# Side-chain substitutions in a minibinder against a hemerythrin-like protein

The target was a hemerythrin-like domain-containing protein from unclassified Chloroflexota.

Target sequence, possibly one domain of the protein: MADNLALINRVIEEHHNIRGNLKLVGDSVSDLEALFSLQKSRPDLILSSPEALSEKQNKLQQTLNYLDEGLKNHFGFEEKLLPPLFGEFLIKALILDHRAIKKQIDAVKSLVSDTKLEGLSQKELLSRKSQIQQKVENILQLVEDHAAREETILKMLKRALEEKS

Starting minibinder: SLDELVDRVLARHAPNLSPRTREIYRLALRAFFEYYGVDPLLDGRPSTLSEAERRRIWREGKREIEEAERRAA

This is the structural model for those sequences.
């Protein structure tokens, strides 16, 4: 029978790794936002070149892929090993969150992948930047809130296990 | 009901906690299940709450939990 305290500690450790990936995504979208801001205020500079925008977009895609892969592995681990520890109602809640997050990250990945930033007017670029920034920030907050909710439950379970012995 | 769900989960997982600790985790479980809603957890029916409404519920619940933890410290 698996050691439930060890399982709880491993979930918390995996959340730490996921938060690392959230930071990488956040940094990537911040870099893209900074480039848009410079392009707006200094249109005479070459900072808004197609190569510069493409580089920042590619980095954002890369970090979103890392986050997506990390989440899929983590969710698969939890859904396999947590049901005996969590019981019916807590595991149902977890699965609802996992489904919502997977749907949202797929949508953000598609948005970033399908958005062309080259050959656009200033108005079109502003609109696309706003779309991307909003969707990325939403998924980062959704994942962080999920981790926090889960950690609240894990703290309760850990406390109860420690007091049982 | 929400309170019944919370009580069932507490009885299963934390029957031996002190009254003070139990009340903190009752608040935590209430906020947790209020976020998802009773209907999706019991019957599998979709929630009628928007994502914004659910985020607000969790923020308020988290604030209550933190306040209760401060009072117990």

All structures and binding effects described here were computed, not measured.

## Thr21His and Pro40Tyr

Binder Thr21, in helix 2, lay against target Arg159 and hydrogen-bonded to it, while Pro40, in helix 3, only grazed target Leu96. With histidine and tyrosine in their places, the modelled interface improved, and this variant became the reference.

His21 still rested on Arg159, but its hydrogen bond went to target Glu163. Tyr40 packed against target Lys92 and Leu96 and hydrogen-bonded to the Lys92 backbone. Both larger side chains plausibly reached more of the surface, although their contributions could not be separated.

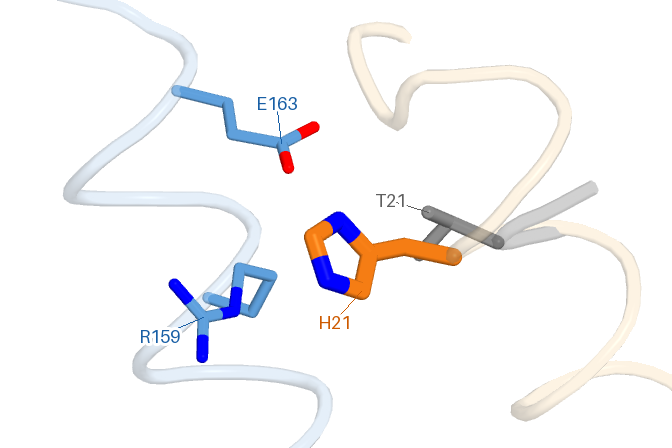
Thr21His beside target Arg159 and Glu163, with the old side chain gray, the new one orange and target residues blue. Throughout, dashed lines are the polar contacts of just the one model drawn; the text counts only contacts that most of the models share.

## Phe32Met and Glu51Leu

Phe32, in binder helix 2, covered a hydrophobic patch made of target Leu90, Ala93 and Ile153. Glu51, in helix 4, just brushed target Leu142. The pair of substitutions was predicted to be advantageous, and both were carried forward.

Met32 kept Ile153 but exchanged the rest of the patch for target Arg149 and Thr152, and binder Trp58 gained contact with target Asp145. Flexible methionine may have let this region settle differently. Leu51 remained peripheral, so its contacts explained little.

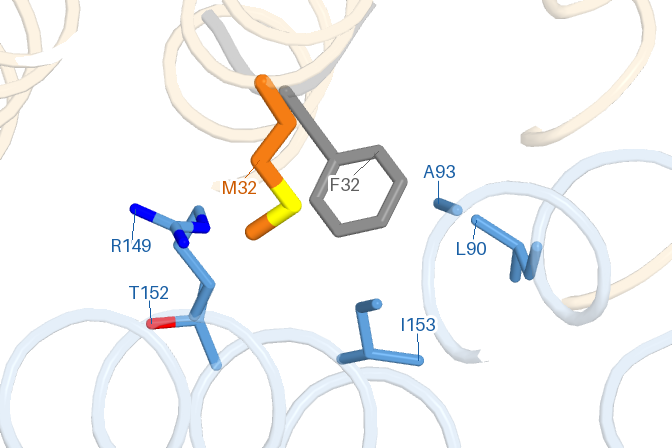
Phe32Met among target Leu90, Ala93, Arg149, Thr152 and Ile153.

## Leu10Tyr and Trp58Glu

The binder's Leu10, in helix 1, hardly reached target Met156, whereas Trp58, in helix 4, lay against target Asp145 and Arg149. The modelled interface deteriorated severely, and the reference was kept.

No reliable binding arrangement emerged. Glutamate would remove a broad ring and put negative charge near Asp145, a likely liability, though the bulkier Tyr10 could also have interfered.

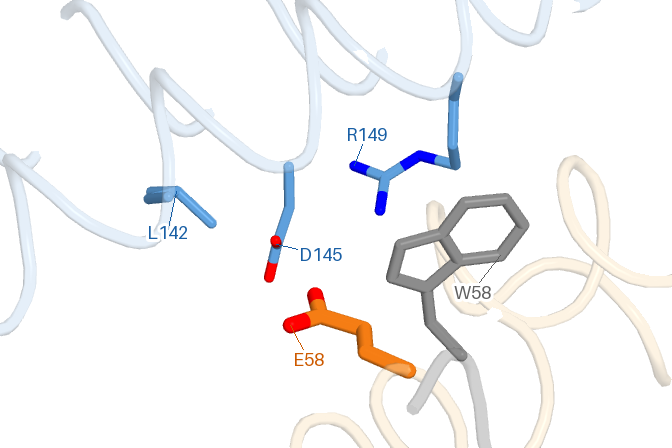
Trp58Glu overlaid on the reference pose, with target Leu142, Asp145 and Arg149.

## Tyr40Trp and Trp58Asp

Binder Tyr40 contacted target Lys92 and Leu96, with a hydrogen bond to the Lys92 backbone, and Trp58 covered target Asp145 and Arg149. This combination was predicted to be highly damaging and was dropped.

The binder could not be placed with confidence. A short, acidic aspartate probably could not replace the ring at position 58, but tryptophan might also have fitted poorly at position 40.

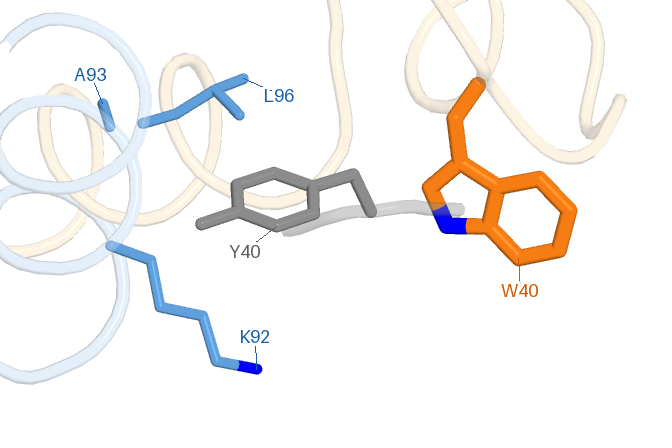
Tyr40Trp superimposed on the reference pose, near target Lys92, Ala93 and Leu96.

## Leu17Ile, Tyr25Phe and Leu29Met

Leu17, in the loop after binder helix 1, touched target Arg159 and Ala160. In helix 2, Tyr25 leaned on target Thr152, Lys155 and Met156, and Leu29 also met Met156. Conservative as the substitutions were, the modelled interface deteriorated sharply, and none was kept.

Ile17 retained only Ala160, Phe25 sat on target Met156 and Leu157, and Met29 moved to target Leu90. Binder Trp58 also lost Asp145. The combined changes in shape seemed to disturb the fit along this target helix.

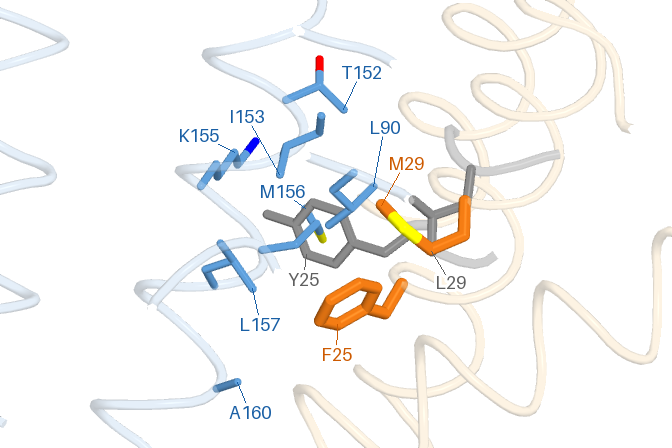
Tyr25Phe and Leu29Met with target Leu90, Thr152, Ile153, Lys155, Met156, Leu157 and Ala160.

## Leu5Val and Ala14Tyr

Binder Leu5, in helix 1, packed against target Phe89, and Ala14, in the following loop, against target Met156. The variant was predicted to be very damaging, so the reference stood.

The binder shifted position. Val5 made no consistent contact, while Tyr14 reached target Gly87 and hydrogen-bonded to the Glu88 backbone. Binder His13 lost its hydrogen bond to the target Phe86 backbone. Valine may have been too short, or tyrosine too large, for the original arrangement.

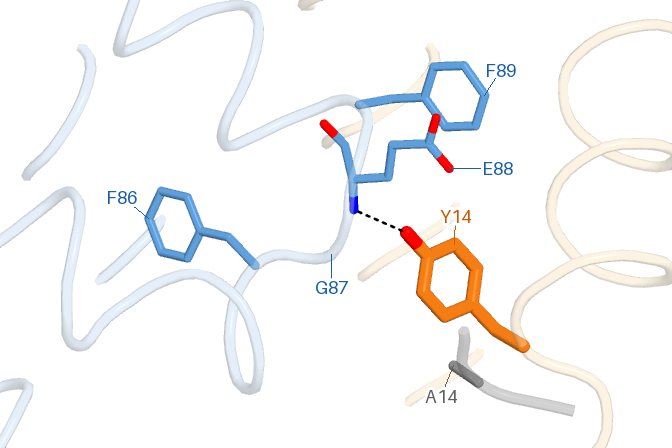
Ala14Tyr near target Phe86, Gly87, Glu88 and Phe89, with the reference binder overlaid on the variant's pose.

## Tyr35Arg and Leu41Gln

Tyr35, in binder helix 2, both packed against and hydrogen-bonded to target Arg149. Leu41, in helix 3, touched target Ala93 and bonded to Lys92 through its own backbone. The modelled interface deteriorated drastically, and both substitutions were discarded.

The prediction gave no dependable pose. Arg35 would face another positive charge, and Gln41 would put a polar amide on a nonpolar spot. Either could have been responsible.

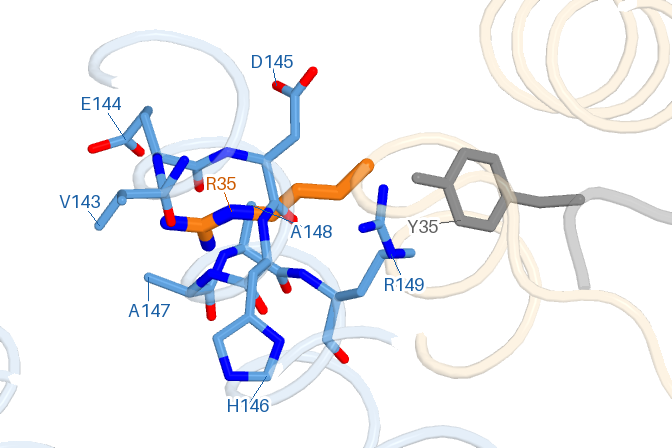
Tyr35Arg laid onto the reference pose, beside target Val143 through Arg149.

## His21Thr and Trp58Leu

This variant restored the original threonine in place of binder His21, which touched target Arg159 and hydrogen-bonded to Glu163. Leucine replaced Trp58, the partner of target Asp145 and Arg149. The result was predicted to be severely damaging and was set aside.

The binder moved, and neither new residue held a stable contact. Binder Tyr35 also lost its hydrogen bond to Arg149. Since threonine had made contacts in the starting design, suspicion fell more on position 58, where hydrophobicity alone may not have been enough.

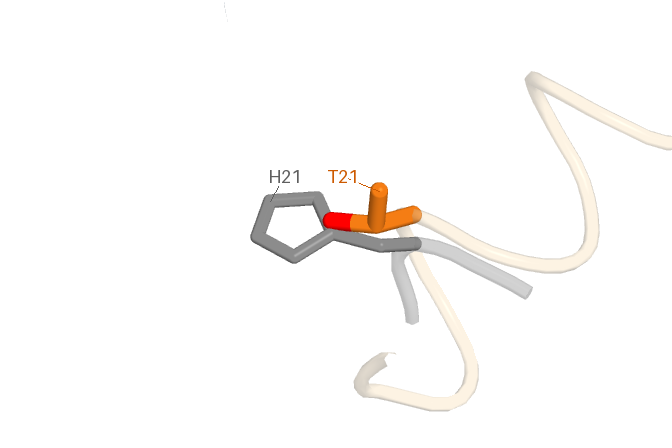
His21Thr, with the reference binder overlaid on the variant's pose and no target residue near enough to draw.

## Tyr40Ser and Leu42Met

Both sites lay in binder helix 3, with Tyr40 against target Lys92 and Leu96, and Leu42 against target Phe89. Here the modelled interface deteriorated greatly, leaving the reference in place.

Ser40 scarcely reached Leu96, while Met42 still met Phe89. The pose shifted, and binder Met32 and Tyr36 lost their packing on target Arg149. The local contacts did not reveal which substitution caused that wider movement.

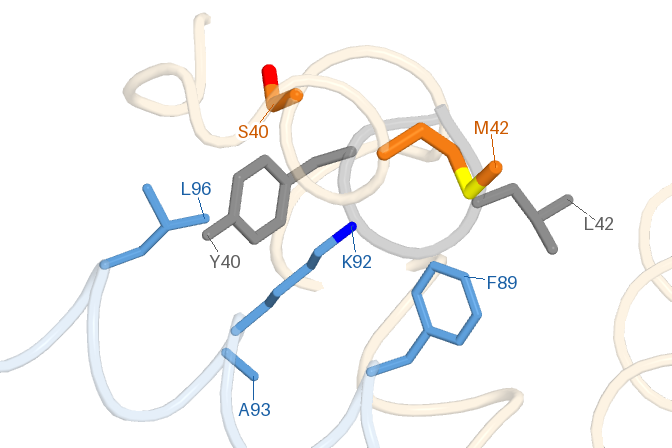
Tyr40Ser and Leu42Met beside target Phe89, Lys92, Ala93 and Leu96.

## Arg8Tyr and Leu41Asn

Arg8, in binder helix 1, lay along target Phe89. Leu41 contacted target Ala93 and made a backbone hydrogen bond to Lys92. Replacing them was predicted to be strongly damaging, and the variant was not retained.

No convincing complex was found. As with glutamine, a polar amide at position 41 accompanied the loss of the pose. That suggested a need for nonpolar packing there, although Tyr8 remained an alternative cause.

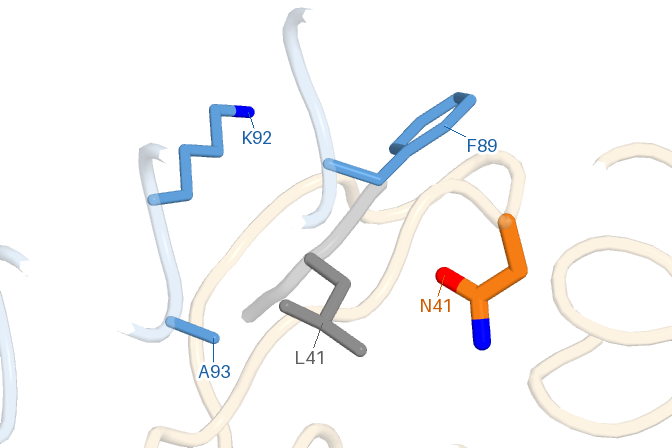
Leu41Asn overlaid on the reference pose, with target Phe89, Lys92 and Ala93.

## Asn16His, Tyr25Met and Met32Phe

Binder Asn16, in the loop, skimmed target Glu163 and Lys164. Tyr25 contacted target Thr152, Lys155 and Met156, and Met32 contacted target Arg149, Thr152 and Ile153. The modelled interface improved, making this the new reference.

His16 stayed marginal, Met25 touched only Met156, and Phe32 returned to target Leu90, Ala93 and Ile153. Binder Leu17 and His21 gained packing on Glu163, and Arg12 hydrogen-bonded to the target Pro84 backbone. The combination may have seated the loop better. Having now been changed in each direction within an improved variant, position 32 showed no clear preference between methionine and phenylalanine.

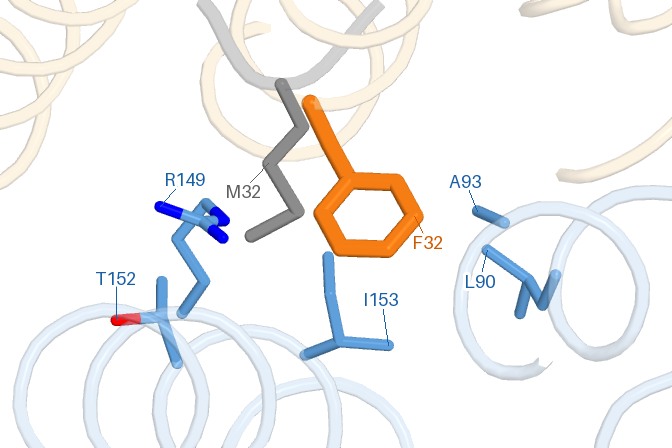
Met32Phe with target Leu90, Ala93, Arg149, Thr152 and Ile153.

## His16Met and His21Gln

The binder's His16 only grazed target Glu163 and Lys164, while His21 rested on target Arg159 and Glu163 and hydrogen-bonded to the latter. The exchange was predicted to be damaging, and both histidines stayed.

Met16 found target Ala160 and Leu161. Gln21 kept the hydrogen bond but packed on Ala160 instead. Binder Arg12 and His13 lost their respective bonds to the target Pro84 and Phe86 backbones, with His13 switching to Pro84. The new packing may have pulled this region out of register.

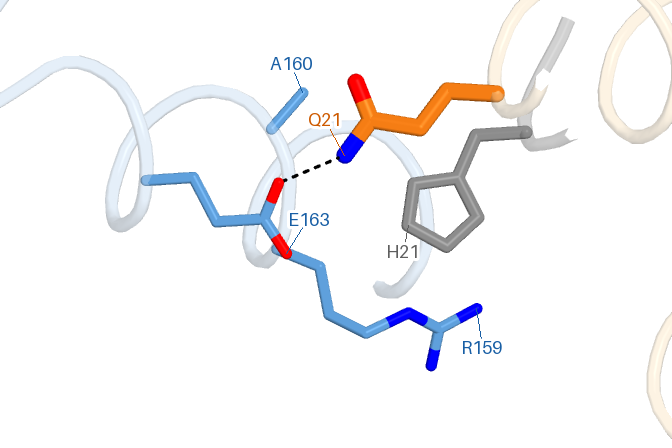
His21Gln beside target Arg159, Ala160 and Glu163.

## Ser18Lys, Tyr36Ser and Leu41Phe

Ser18, in the binder loop, bonded through its backbone to target Glu163. Tyr36, in helix 2, packed on target Ala93 and Asp97 and hydrogen-bonded to Asp97 and Arg149. Leu41 touched target Ala93 and bonded to Lys92. Together, the substitutions were predicted to be tolerated, with no real gain, so the reference remained.

Lys18 kept the backbone bond and added packing on Glu163, Ser36 retained only Ala93, and Phe41 lay against Lys92. Either the hydrogen bonds of Tyr36 were dispensable or other gains offset them. Phenylalanine also preserved the nonpolar character of position 41.

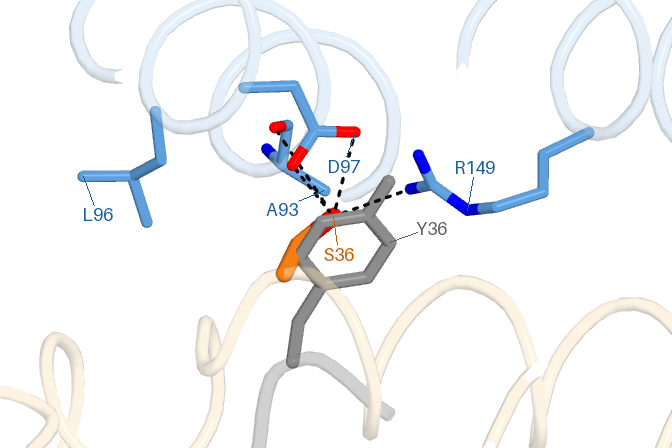
Tyr36Ser near target Ala93, Leu96, Asp97 and Arg149.

## Tyr36Ala, Tyr40Lys and Glu69Ile

Binder Tyr36 engaged target Ala93, Asp97 and Arg149, and Tyr40 engaged target Lys92 and Leu96. Glu69, in helix 4, formed salt bridges with target Lys155 and Arg159. The modelled interface deteriorated dramatically, and the variant was dropped.

The binder had no trustworthy placement. Because a small residue at position 36 had been tolerated, likelier causes were the loss of Glu69's charge, repulsion between Lys40 and target Lys92, or the accumulated losses.

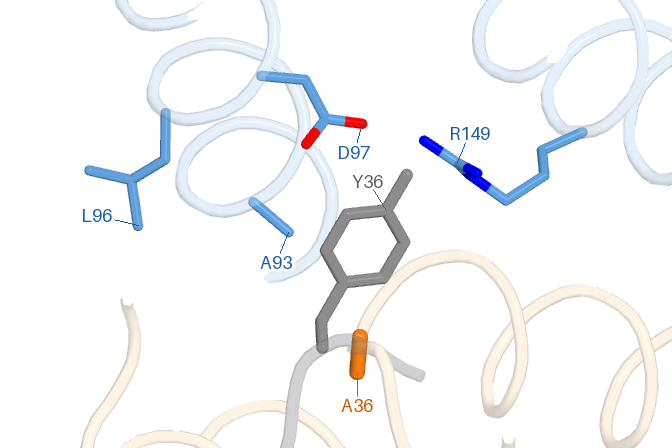
Tyr36Ala with target Ala93, Leu96, Asp97 and Arg149.

## His16Gln, Tyr35Trp and Tyr40Ala

Binder His16 sat at the fringe of target Glu163 and Lys164, Tyr35 packed and hydrogen-bonded at target Arg149, and Tyr40 covered target Lys92 and Leu96. The modelled interface was essentially unchanged, and the reference was retained.

Gln16 touched Lys164, Trp35 spread across target Asp145 and Arg149, and Ala40 hardly reached Leu96. The broader ring at position 35 may have compensated for the lost packing. Tyr40 was therefore not indispensable, which cautioned against blaming earlier losses on its removal alone.

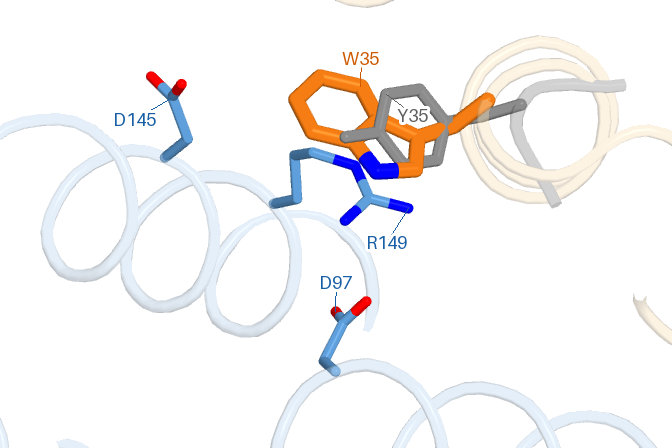
Tyr35Trp beside target Asp97, Asp145 and Arg149.

## Ala14Leu and Trp58Tyr

In this reference, binder Ala14 lightly touched target Ala160, and Trp58 packed on target Arg149 and Thr152. The pair was predicted to be highly damaging and was not adopted.

Tyr58 kept Arg149 and hydrogen-bonded to Thr152, while Leu14 only brushed target Leu157. Binder His13 lost Leu157 and its bond to the target Phe86 backbone. That bond had also vanished with Tyr14, suggesting that bulk at position 14 displaced its neighbor. The smaller ring at position 58 may have contributed too.

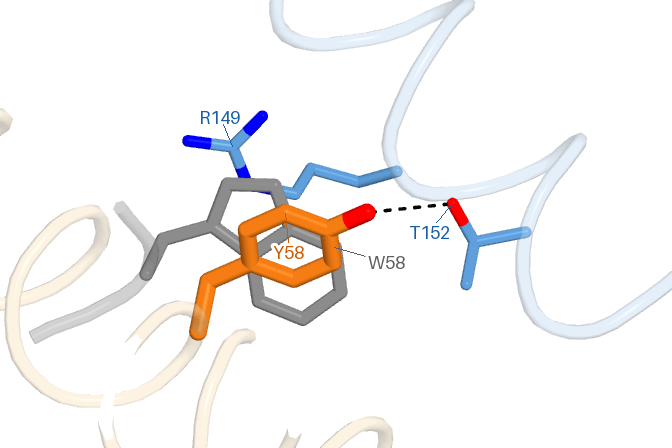
Trp58Tyr with target Arg149 and Thr152.

## Arg12Ser and Tyr35Phe

Arg12, in binder helix 1, hydrogen-bonded to the target Pro84 backbone and touched Gly87. Tyr35 packed against target Arg149 and hydrogen-bonded to it. Both substitutions were predicted to be tolerated, but without an advantage they were not carried forward.

Ser12 had no persistent contact, and Phe35 kept only the packing on Arg149. Neither hydrogen bond appeared essential. At position 35, an aromatic face against the arginine seemed to matter more than the hydroxyl.

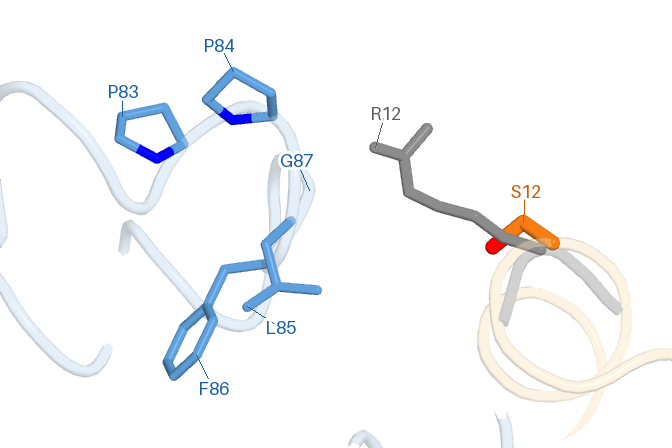
Arg12Ser near target Pro83, Pro84, Leu85, Phe86 and Gly87.

## Ile24Met, Phe32Leu and Glu69Asp

Ile24, in binder helix 2, rested on target Met156. Phe32 covered target Leu90, Ala93 and Ile153, and Glu69 paired with target Lys155 and Arg159. The modelled interface deteriorated steeply, and the reference stood.

Met24 merely grazed Arg159, Leu32 touched target Arg149 and Ile153, and Asp69 reached only Lys155. Binder Arg55 also lost its salt bridge to target Asp145. Aspartate was probably too short to span both basic residues, though lost packing at positions 24 and 32 could have mattered as much.

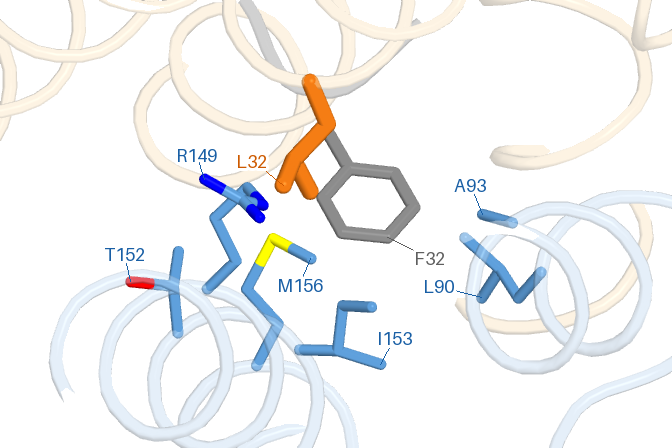
Phe32Leu among target Leu90, Ala93, Arg149, Thr152, Ile153 and Met156.

## What the target wanted from a binder

The best design came from the Asn16His, Tyr25Met and Met32Phe variant. Relative to the start, it carried Asn16His, Thr21His, Tyr25Met, Pro40Tyr and Glu51Leu, and its modelled interface was greatly improved and confidently placed.

Final sequence: SLDELVDRVLARHAPHLSPRHREIMRLALRAFFEYYGVDYLLDGRPSTLSLAERRRIWREGKREIEEAERRAA

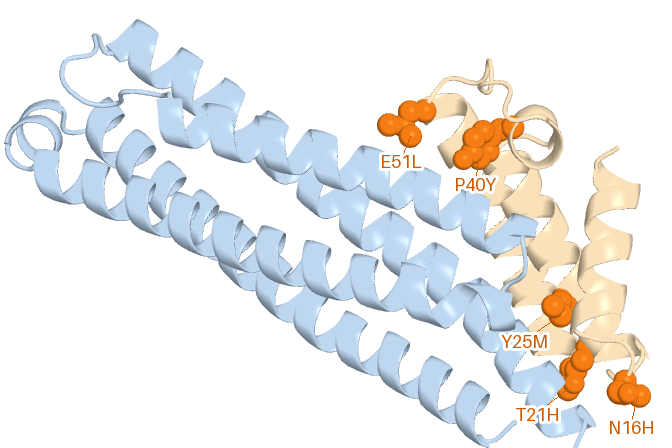
The final complex, with the target pale blue, the binder pale orange and side chains that differ from the start as orange spheres.

The predictions favored a nonpolar center. Binder Leu5, Val9, Phe33 and Leu42 gathered around target Phe89, and Ile24, Met25 and Ala28 around target Met156. Phenylalanine or methionine suited binder position 32, against target Ile153, and leucine or phenylalanine suited position 41, beside target Lys92 and Ala93.

At target Arg149, they favored an aromatic residue at binder position 35 and tryptophan at 58. Every variant lacking Trp58 fared much worse, although each carried another substitution. Toward the edges, the preferred arrangement had binder Glu69 spanning target Lys155 and Arg159, His21 at target Glu163, and a small Ala14 beside His13, which bonded to the target Leu85 and Phe86 backbone. Binder Arg12, Tyr36 and Tyr40 were replaceable in some combinations.

The predictions argued against polar amides at binder position 41, bulk at 14, positive charge at 35 or 40, and shortening or neutralizing Glu69. Since no substitution was tried alone, these preferences remained inferences from combinations.